# Mutating a nanobody against a Sphingomonadales toxin

The target is a toxin from Sphingomonadales bacteria, possibly just one domain of it. The nanobody sits against a largely helical face that mixes hydrophobic and charged side chains.

Target sequence: MRDIRLTRAAERDIGDIERFSAAEFGSAATFEYLTGLHEAMAHLRNFPGLGVPRDDLKPDVRSLRYASHRIYYRPMPRGILIQRILHYARQVRREMLDDR

Starting nanobody: QVQLVESGGGLVQAGGSLRLSCTASGYTGDFPAMAWYRQAPGKERELVAAINLLGSTKYADSVKGRFTISRDNTKNTVSLQMDSLKPEDTAVYYCNARLRDIFGRKKLSFWGQGTQVTVSS

In silico complex, binder last:
Amino acid sequence: MRDIRLTRAAERDIGDIERFSAAEFGSAATFEYLTGLHEAMAHLRNFPGLGVPRDDLKPDVRSLRYASHRIYYRPMPRGILIQRILHYARQVRREMLDDR
Amino acid sequence: QVQLVESGGGLVQAGGSLRLSCTASGYTGDFPAMAWYRQAPGKERELVAAINLLGSTKYADSVKGRFTISRDNTKNTVSLQMDSLKPEDTAVYYCNARLRDIFGRKKLSFWGQGTQVTVSS
Repeated sequence: MRDIRLTRAAERDIGDIERFSAAEFGSAATFEYLTGLHEAMAHLRNFPGLGVPRDDLKPDVRSLRYASHRIYYRPMPRGILIQRILHYARQVRREMLDDR
Repeated sequence: QVQLVESGGGLVQAGGSLRLSCTASGYTGDFPAMAWYRQAPGKERELVAAINLLGSTKYADSVKGRFTISRDNTKNTVSLQMDSLKPEDTAVYYCNARLRDIFGRKKLSFWGQGTQVTVSS
């Protein structure tokens, strides 16, 4: 089975999304948003080429829009590495895309 | 074959507590969401609590503050701690697990056989 791995930064990004969404939209909406986010990550695991190449940031990095966010990830031999999950309006710099 | 097995139901006095447990087997991937539903005689099945793989939860208004859902992702086990039980909590409780197919198109839903919870006055 192919794996979904999250960097520490991506884990923090998810926590930030949960806290913001719960405050703004309530727990029911937040539950559905995060369930869909995980489903999108699982879809990328199964089809790593779905995202748009972001060679402008780093080699092998791709991004996929999910609702109000973009998922930044790299395909891996046995799955994918989710590097960041950032609001679509945020400017992204290469320093933000860490493999740890 | 995906199989959901519930345990922990029974008879309890009002004000008491029960802990339900459900383990999913026969599937090697992750379930994005797992949930507990309940159905009282003559009523429609209703959501009680849900938890996703990322740890977000939701609860029916009638159980907020009394019930706590939790999940052990390493064992594909979901639990429901039910405190301060009321007679109106009497129902068959069903474990539910959801996933999408590998293409992300079809939602798949799996159900346990249910466990009876009876809260007496």

All structures and binding outcomes here are computed estimates, and none has been measured. Numbering runs sequentially along each chain, without an antibody scheme. Mutated residues are the nanobody's, and their contact partners are the toxin's. Each mutant is compared with the parent sequence, the best design so far.

## P32E, N52H, G55E, T57I

Pro32 touches Glu39, Asn52 hydrogen-bonds to Thr35 and the Phe31 backbone, and Gly55 and Thr57 contribute little. What happens when all four change?

Prediction: The mutant comes out far behind, with no reliable pose. Histidine may not reproduce asparagine's hydrogen bonds, and glutamate at 32 could repel the toxin's Glu39.

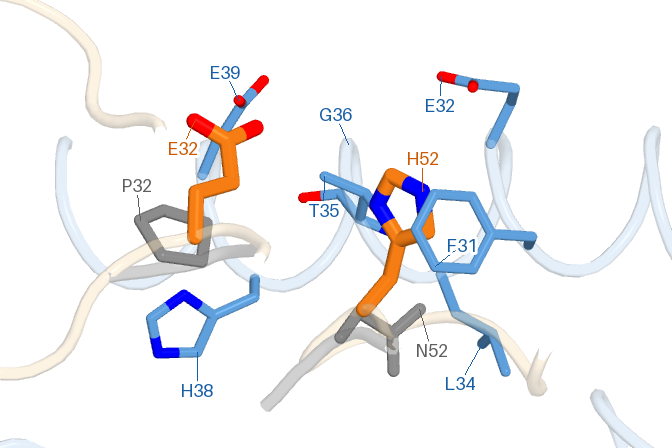
P32E and N52H overlaid on the parent pose near Phe31, Thr35 and Glu39, with old side chains gray, new ones orange and target residues blue. In every panel, a dashed line is a polar contact in that particular model; the text goes by what most predictions agree on, which may be fewer bonds.

## G29S, L53I, L54I, R100A

Gly29 has no steady partner, Leu53 touches His38, Leu54 nestles among Ile14, Leu34, Leu37 and His38, and Arg100 pairs with Glu39. How do these substitutions fare?

Prediction: Predicted affinity decreases, and the pose is uncertain. Alanine cannot form the salt bridge, one plausible cost.

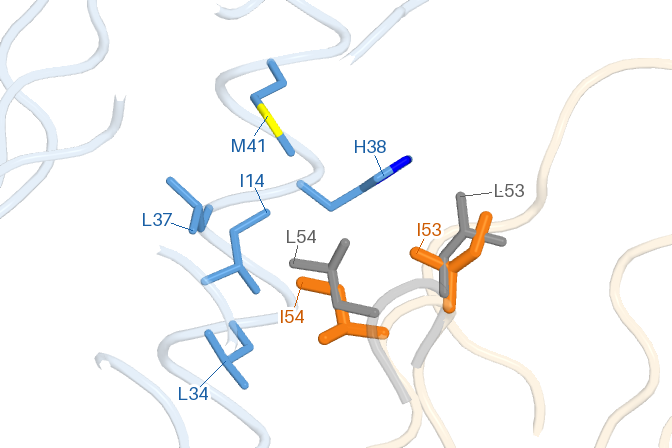
L54I and L53I beside Leu34, Leu37 and His38.

## N52T, G55D, K58R

Asn52 bonds to Phe31 and Thr35, Gly55 is free, and Lys58 lies against Ala28 and Phe31 while pairing with Glu32. Are other polar residues interchangeable with them?

Prediction: This mutant is predicted to bind much more weakly and finds no convincing position. Threonine may be too short to replace asparagine's amide.

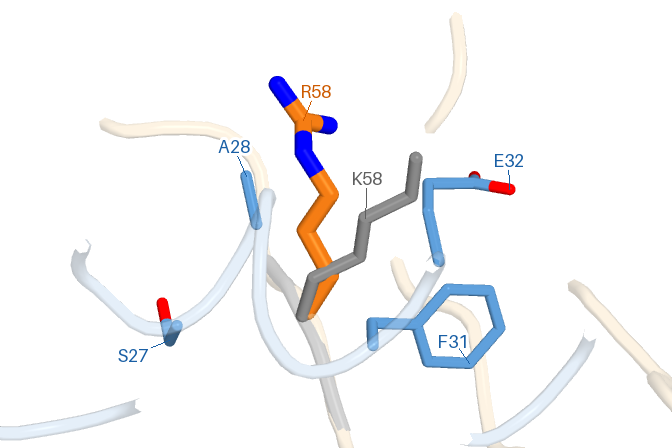
K58R overlaid on the parent pose near Ala28, Phe31 and Glu32.

## A33G, A50T, R100K

Ala33 grazes Phe31 and Thr35, Ala50 rests on Phe31, and Arg100 pairs with Glu39. What do these modest changes do?

Prediction: Predicted affinity is far lower, with no dependable pose. Threonine might crowd the toxin's Phe31, and lysine offers different salt-bridge geometry.

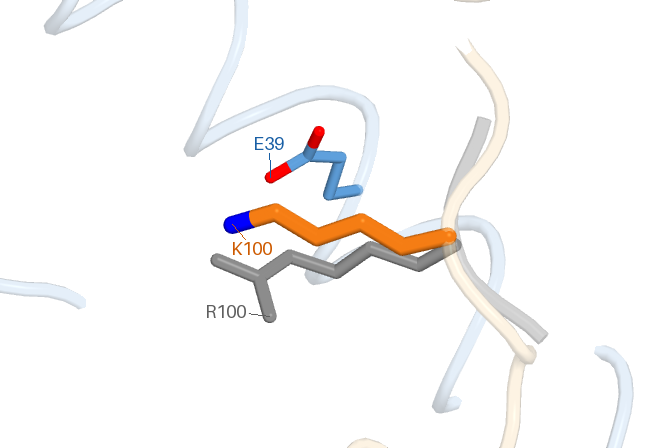
R100K overlaid on the parent pose beside Glu39.

## L54K, R100K

Leu54 occupies the hydrophobic patch around Leu34, and Arg100 meets Glu39. What about lysine at both?

Prediction: The mutant falls far behind, its placement unresolved. Burying a charge in that patch is probably costly.

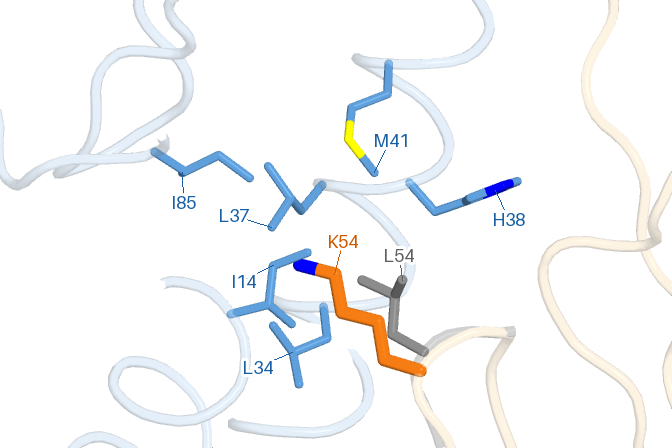
L54K overlaid on the parent pose among Ile14, Leu34 and Leu37.

## P32I, L53I, G104Y

Pro32 touches Glu39, Leu53 touches His38, and Gly104 brushes His43. Does extra hydrophobic bulk help?

Prediction: Modelled binding is much worse, and no clear pose emerges. Replacing proline and glycine may reshape the nanobody's loops.

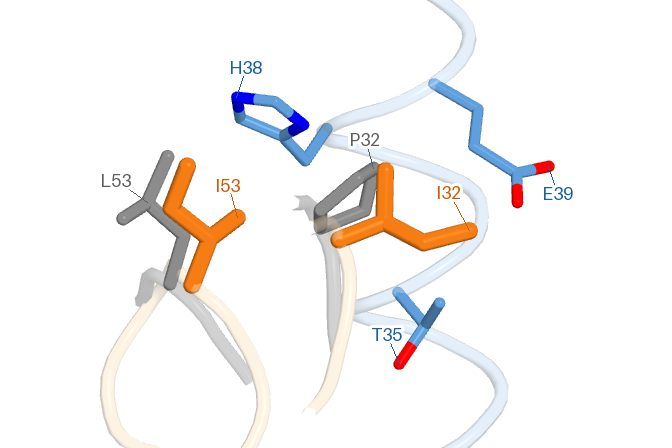
P32I and L53I near His38 and Glu39.

## L53P, L54V, T57S

Leu53 and Leu54 flank His38, while Thr57 skims Ser27 and Phe31. What do smaller side chains bring?

Prediction: Predicted affinity drops sharply, without a trustworthy pose. Valine may underfill the patch, and proline may distort CDR2.

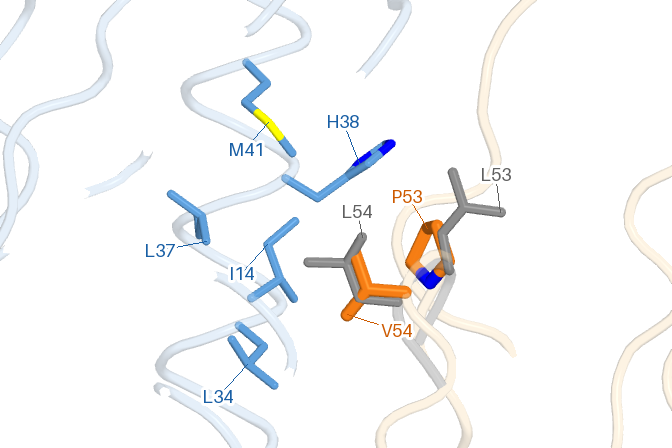
L54V and L53P facing Leu34, Leu37 and His38.

## I51L, S56D, F103L

Ile51 grazes Phe31, and Ser56 rests against it. Phe103 touches Phe47 and bonds through its backbone to His43. How does this trio do?

Prediction: It comes out far behind, with an uncertain pose. Aspartate at 56 would lie near the toxin's Glu18, so repulsion is possible.

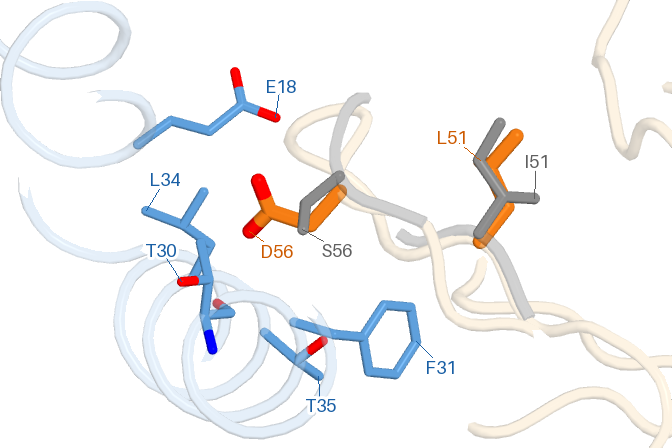
S56D and I51L overlaid on the parent pose near Glu18 and Phe31.

## L54V, F103S

Leu54 sits in the hydrophobic patch, and Phe103 against Phe47. What if both shrink?

Prediction: The mutant is predicted to bind far worse and cannot be placed reliably. Both changes remove nonpolar surface, the likely cost.

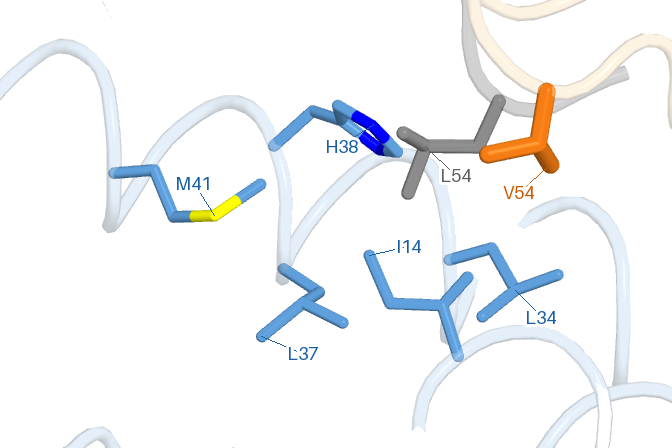
L54V near Ile14, Leu34 and Leu37.

## D30T, L54I, K58R

Asp30 has no steady partner, Leu54 lies in the patch, and Lys58 pairs with Glu32. Does keeping the chemistry at 54 and 58 suffice?

Prediction: Predicted affinity is much lower, with no settled pose. Isoleucine branches near the backbone and may reach less deeply, though its effect is not isolated.

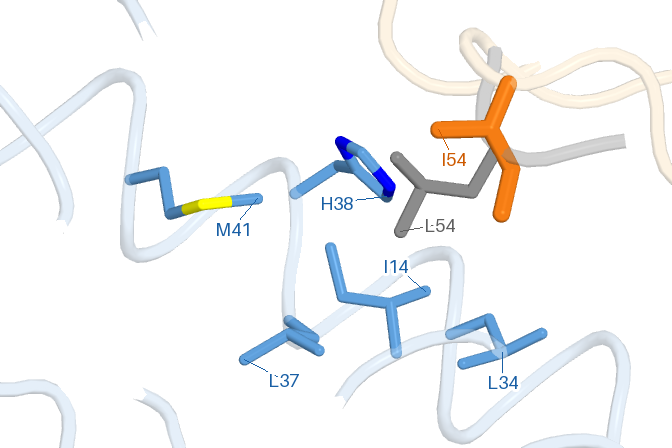
L54I near Ile14, Leu34 and Leu37.

## G29Y, L54F

Gly29 makes no lasting contact, while Leu54 touches Ile14, Leu34, Leu37 and His38. What do aromatic rings do here?

Prediction: The mutant is predicted to bind far more tightly and becomes the parent sequence. Tyr29 meets the toxin's Met1, Arg2 and Arg45 and hydrogen-bonds to the Arg2 backbone. Phe54 keeps leucine's partners and adds Met41, while Pro32 gains His38. A wider interface and a fuller patch probably both contribute.

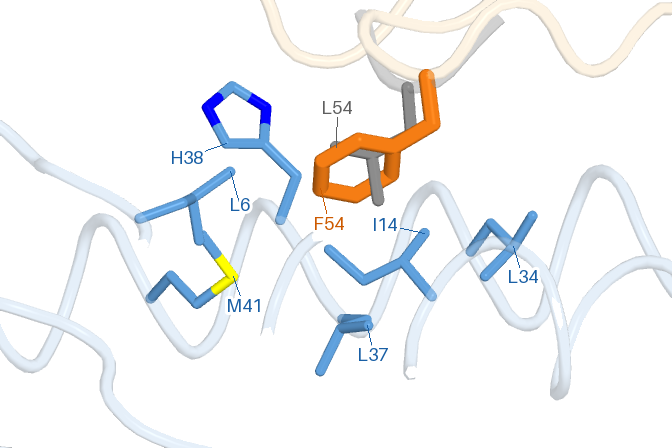
L54F among Ile14, Leu34, Leu37, His38 and Met41.

## I51F, N52V, R98Q

Ile51 brushes Phe31, Asn52 bonds to Phe31 and Thr35, and Arg98 now pairs with Glu32 and Glu39. What follows from replacing them?

Prediction: Predicted affinity decreases steeply, leaving no credible pose. Valine lacks side-chain hydrogen bonding and glutamine lacks charge, and either could matter.

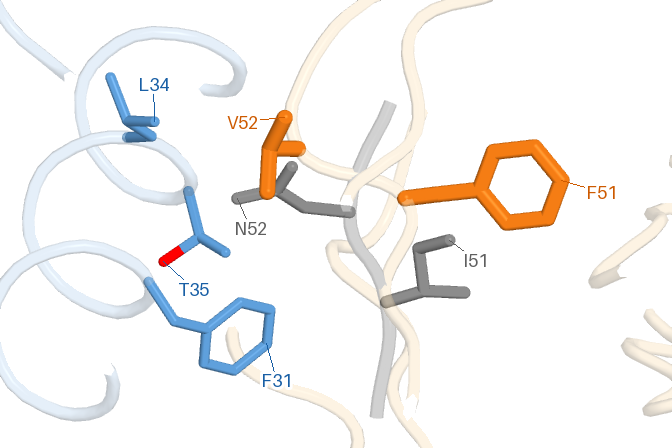
N52V and I51F beside Phe31 and Thr35.

## L53K, R100Q, F103M

Leu53 touches His38, Arg100 pairs with Glu39, and Phe103 engages His43 and Phe47. Can these flexible side chains stand in?

Prediction: The mutant comes out behind. Lys53 still touches His38, but Gln100 meets Glu39 without a salt bridge, and Met103 loses the His43 bond and hardly reaches Phe47. Phe54 also loses Leu37. Together, these losses plausibly explain the decline.

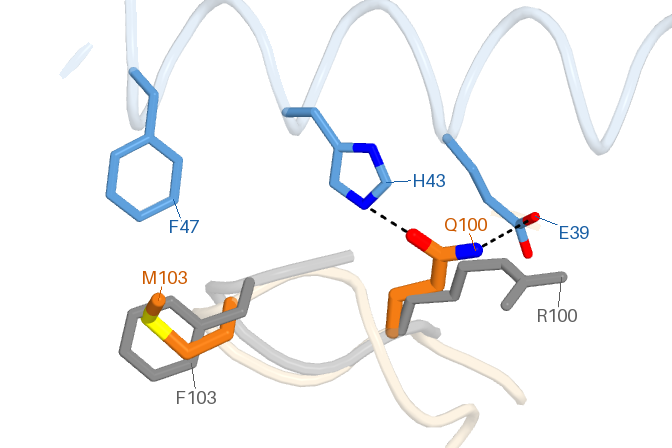
R100Q and F103M near Glu39, His43 and Phe47.

## L53V, S56T, I102F

Leu53 touches His38, Ser56 now bonds to the Phe31 backbone, and Ile102 bonds through its own backbone to Asn46. What changes with this set?

Prediction: Predicted affinity increases, and all three mutations carry forward. Val53 keeps His38. Thr56 hydrogen-bonds to Glu18 instead and touches Thr30 and Phe31. Phe102 keeps the backbone bond and lies against Asn46 and Phe47. These gains apparently outweigh losing Tyr29's packing with Arg2 and Pro32's with His38.

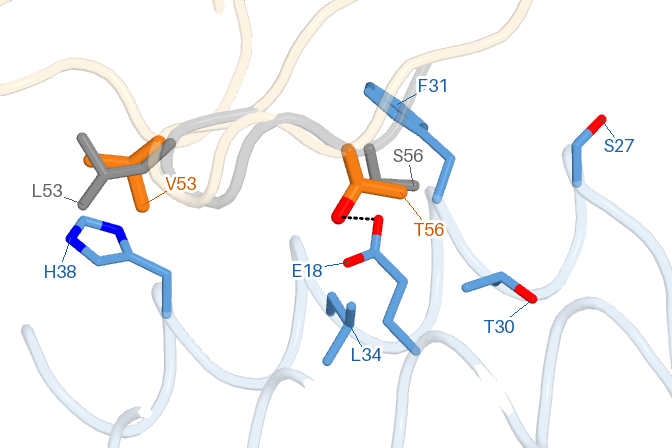
S56T and L53V near Glu18, Thr30, Phe31 and His38.

## A50V, T56V, G104I

Ala50 rests on Phe31, Thr56 bonds to Glu18, and Gly104 skims His43. Is a greasier surface useful?

Prediction: The mutant is predicted to bind much worse. Val50 keeps Phe31, Val56 loses the Glu18 hydrogen bond, and Ile104 finds no steady partner. Phe102 trades Asn46 for Ala42 and His43. The added bulk seems not to repay the lost hydrogen bonds.

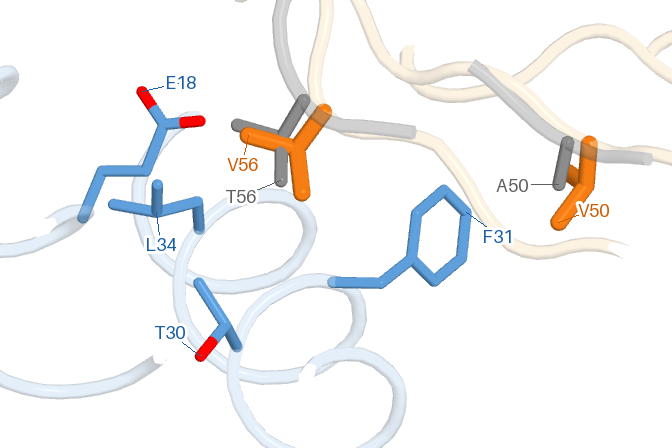
T56V and A50V near Glu18 and Phe31.

## D30E, K58N, L99R, F103L

Asp30 just reaches His38, Lys58 pairs with Glu32, Leu99 has no steady partner, and Phe103 engages His43 and Phe47. How does this rearrangement of charges fare?

Prediction: The mutant comes out ahead and is the new parent sequence. Glu30, probably through its longer reach, hydrogen-bonds to His38 and forms a salt bridge with Arg45. Asn58 exchanges the Glu32 salt bridge for a hydrogen bond to Ser27. Arg99 stays unengaged, and Pro32 regains His38. Leu103 keeps phenylalanine's contacts, so the earlier loss involving F103L may reflect its companion mutations.

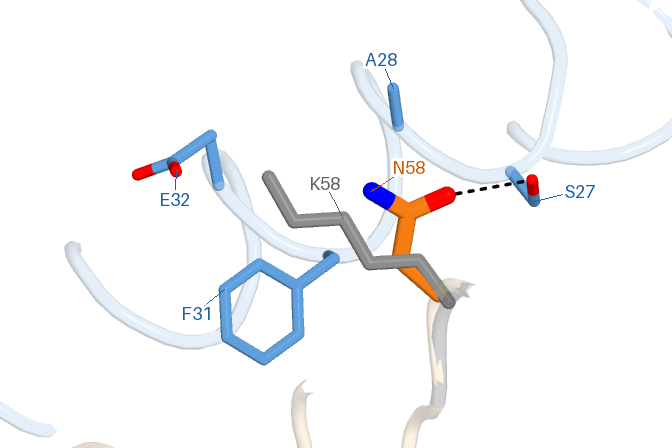
K58N near Ser27, Ala28, Phe31 and Glu32.

## E30K, I51V, N52I, N58F

Glu30 engages His38 and Arg45, Ile51 grazes Phe31, Asn52 bonds to Phe31 and Thr35, and Asn58 to Ser27. What do a charge reversal and nonpolar substitutions yield?

Prediction: Predicted affinity is far lower. Lys30 loses the salt bridge and scarcely meets His38, while Val51 remains marginal. Ile52 and Phe58 touch the toxin without hydrogen bonding, and Thr56 loses Thr30 and Phe31. Packing alone apparently cannot replace the polar contacts.

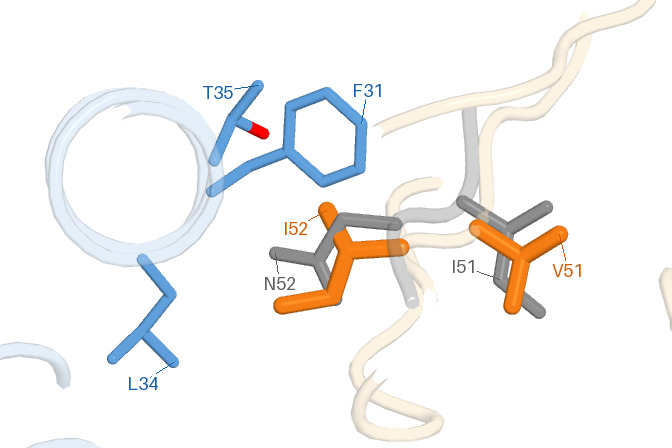
N52I and I51V beside Phe31, Leu34 and Thr35.

## T28D, N52K, F54W, L103P

Thr28 touches Met1, Asn52 bonds to Phe31 and Thr35, Phe54 fills the patch, and Leu103 engages His43 and Phe47. What happens to this arrangement?

Prediction: The mutant falls far behind. The pose shifts, and Trp54 leaves Ile14, Leu37 and Met41, bonding to Glu18 instead. Lys52 loses the hydrogen bonds, Asp28 barely reaches Met1, and Pro103 and Tyr29 lose their contacts. Tryptophan may be too large, and proline has no backbone NH to donate.

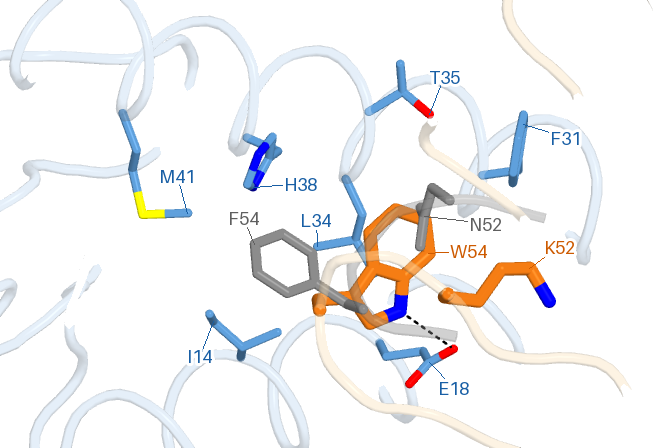
F54W and N52K near Glu18, Phe31, Leu34 and Thr35.

## Y29F, F54L, F102Y, G104S

Tyr29 engages Met1, Arg2 and Arg45, Phe54 fills the patch, Phe102 meets Asn46 and Phe47, and Gly104 brushes His43. How much do these related side chains differ?

Prediction: The mutant is predicted to bind far more weakly. Phe29 and Ser104 have no steady partners, Leu54 misses Ile14 and Leu37, and Tyr102 bonds to His43 instead of Asn46. Glu30 and Pro32 lose His38. The hydroxyl at 29 and the ring at 54 may both help hold the interface together.

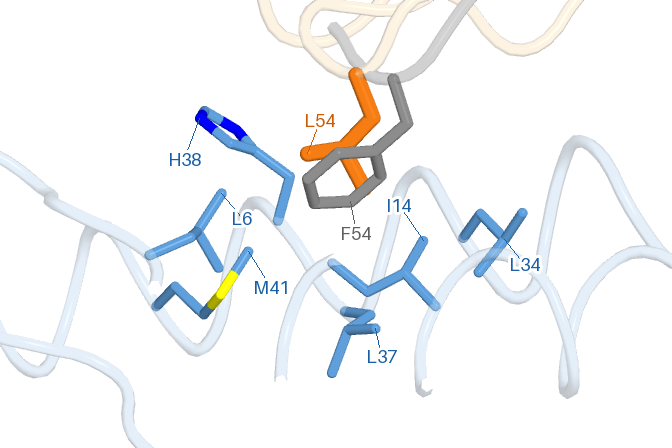
F54L among Ile14, Leu34, Leu37, His38 and Met41.

## What this target wants

The best design carries G29Y, D30E, L53V, L54F, S56T, K58N, L99R, I102F and F103L. Its modelled interface is confident, and its predicted affinity is far higher than at the start.

Final nanobody: QVQLVESGGGLVQAGGSLRLSCTASGYTYEFPAMAWYRQAPGKERELVAAINVFGTTNYADSVKGRFTISRDNTKNTVSLQMDSLKPEDTAVYYCNARRRDFLGRKKLSFWGQGTQVTVSS

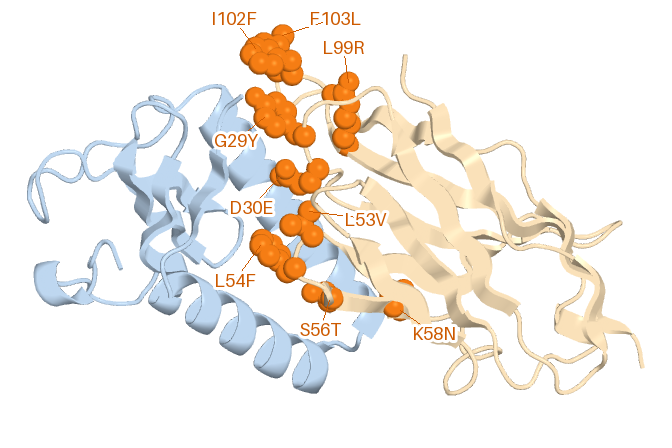
The final complex, with the target pale blue, the nanobody pale orange and the mutated side chains as orange spheres.

Because mutations always come in groups, individual preferences are inferences. The predictions favor Phe54 in the toxin's hydrophobic patch, with Val53 against His38 and a small Ala50 against Phe31. Around this core, they favor hydrogen-bonding side chains: Asn52 for Thr35 and the Phe31 backbone, Thr56 for Glu18, and Asn58 for Ser27.

In CDR1, they favor Tyr29 at the toxin's N-terminus and an acidic Glu30 facing His38 and Arg45. In CDR3, Arg98 and Arg100 match the toxin's Glu32 and Glu39, while hydrophobic Phe102 and Leu103 cover Phe47, their backbones bonding to Asn46 and His43.

The predictions discourage replacing Asn52 or Arg100, putting a smaller, charged or oversized residue at 54, and trading hydrogen bonds for hydrophobic bulk.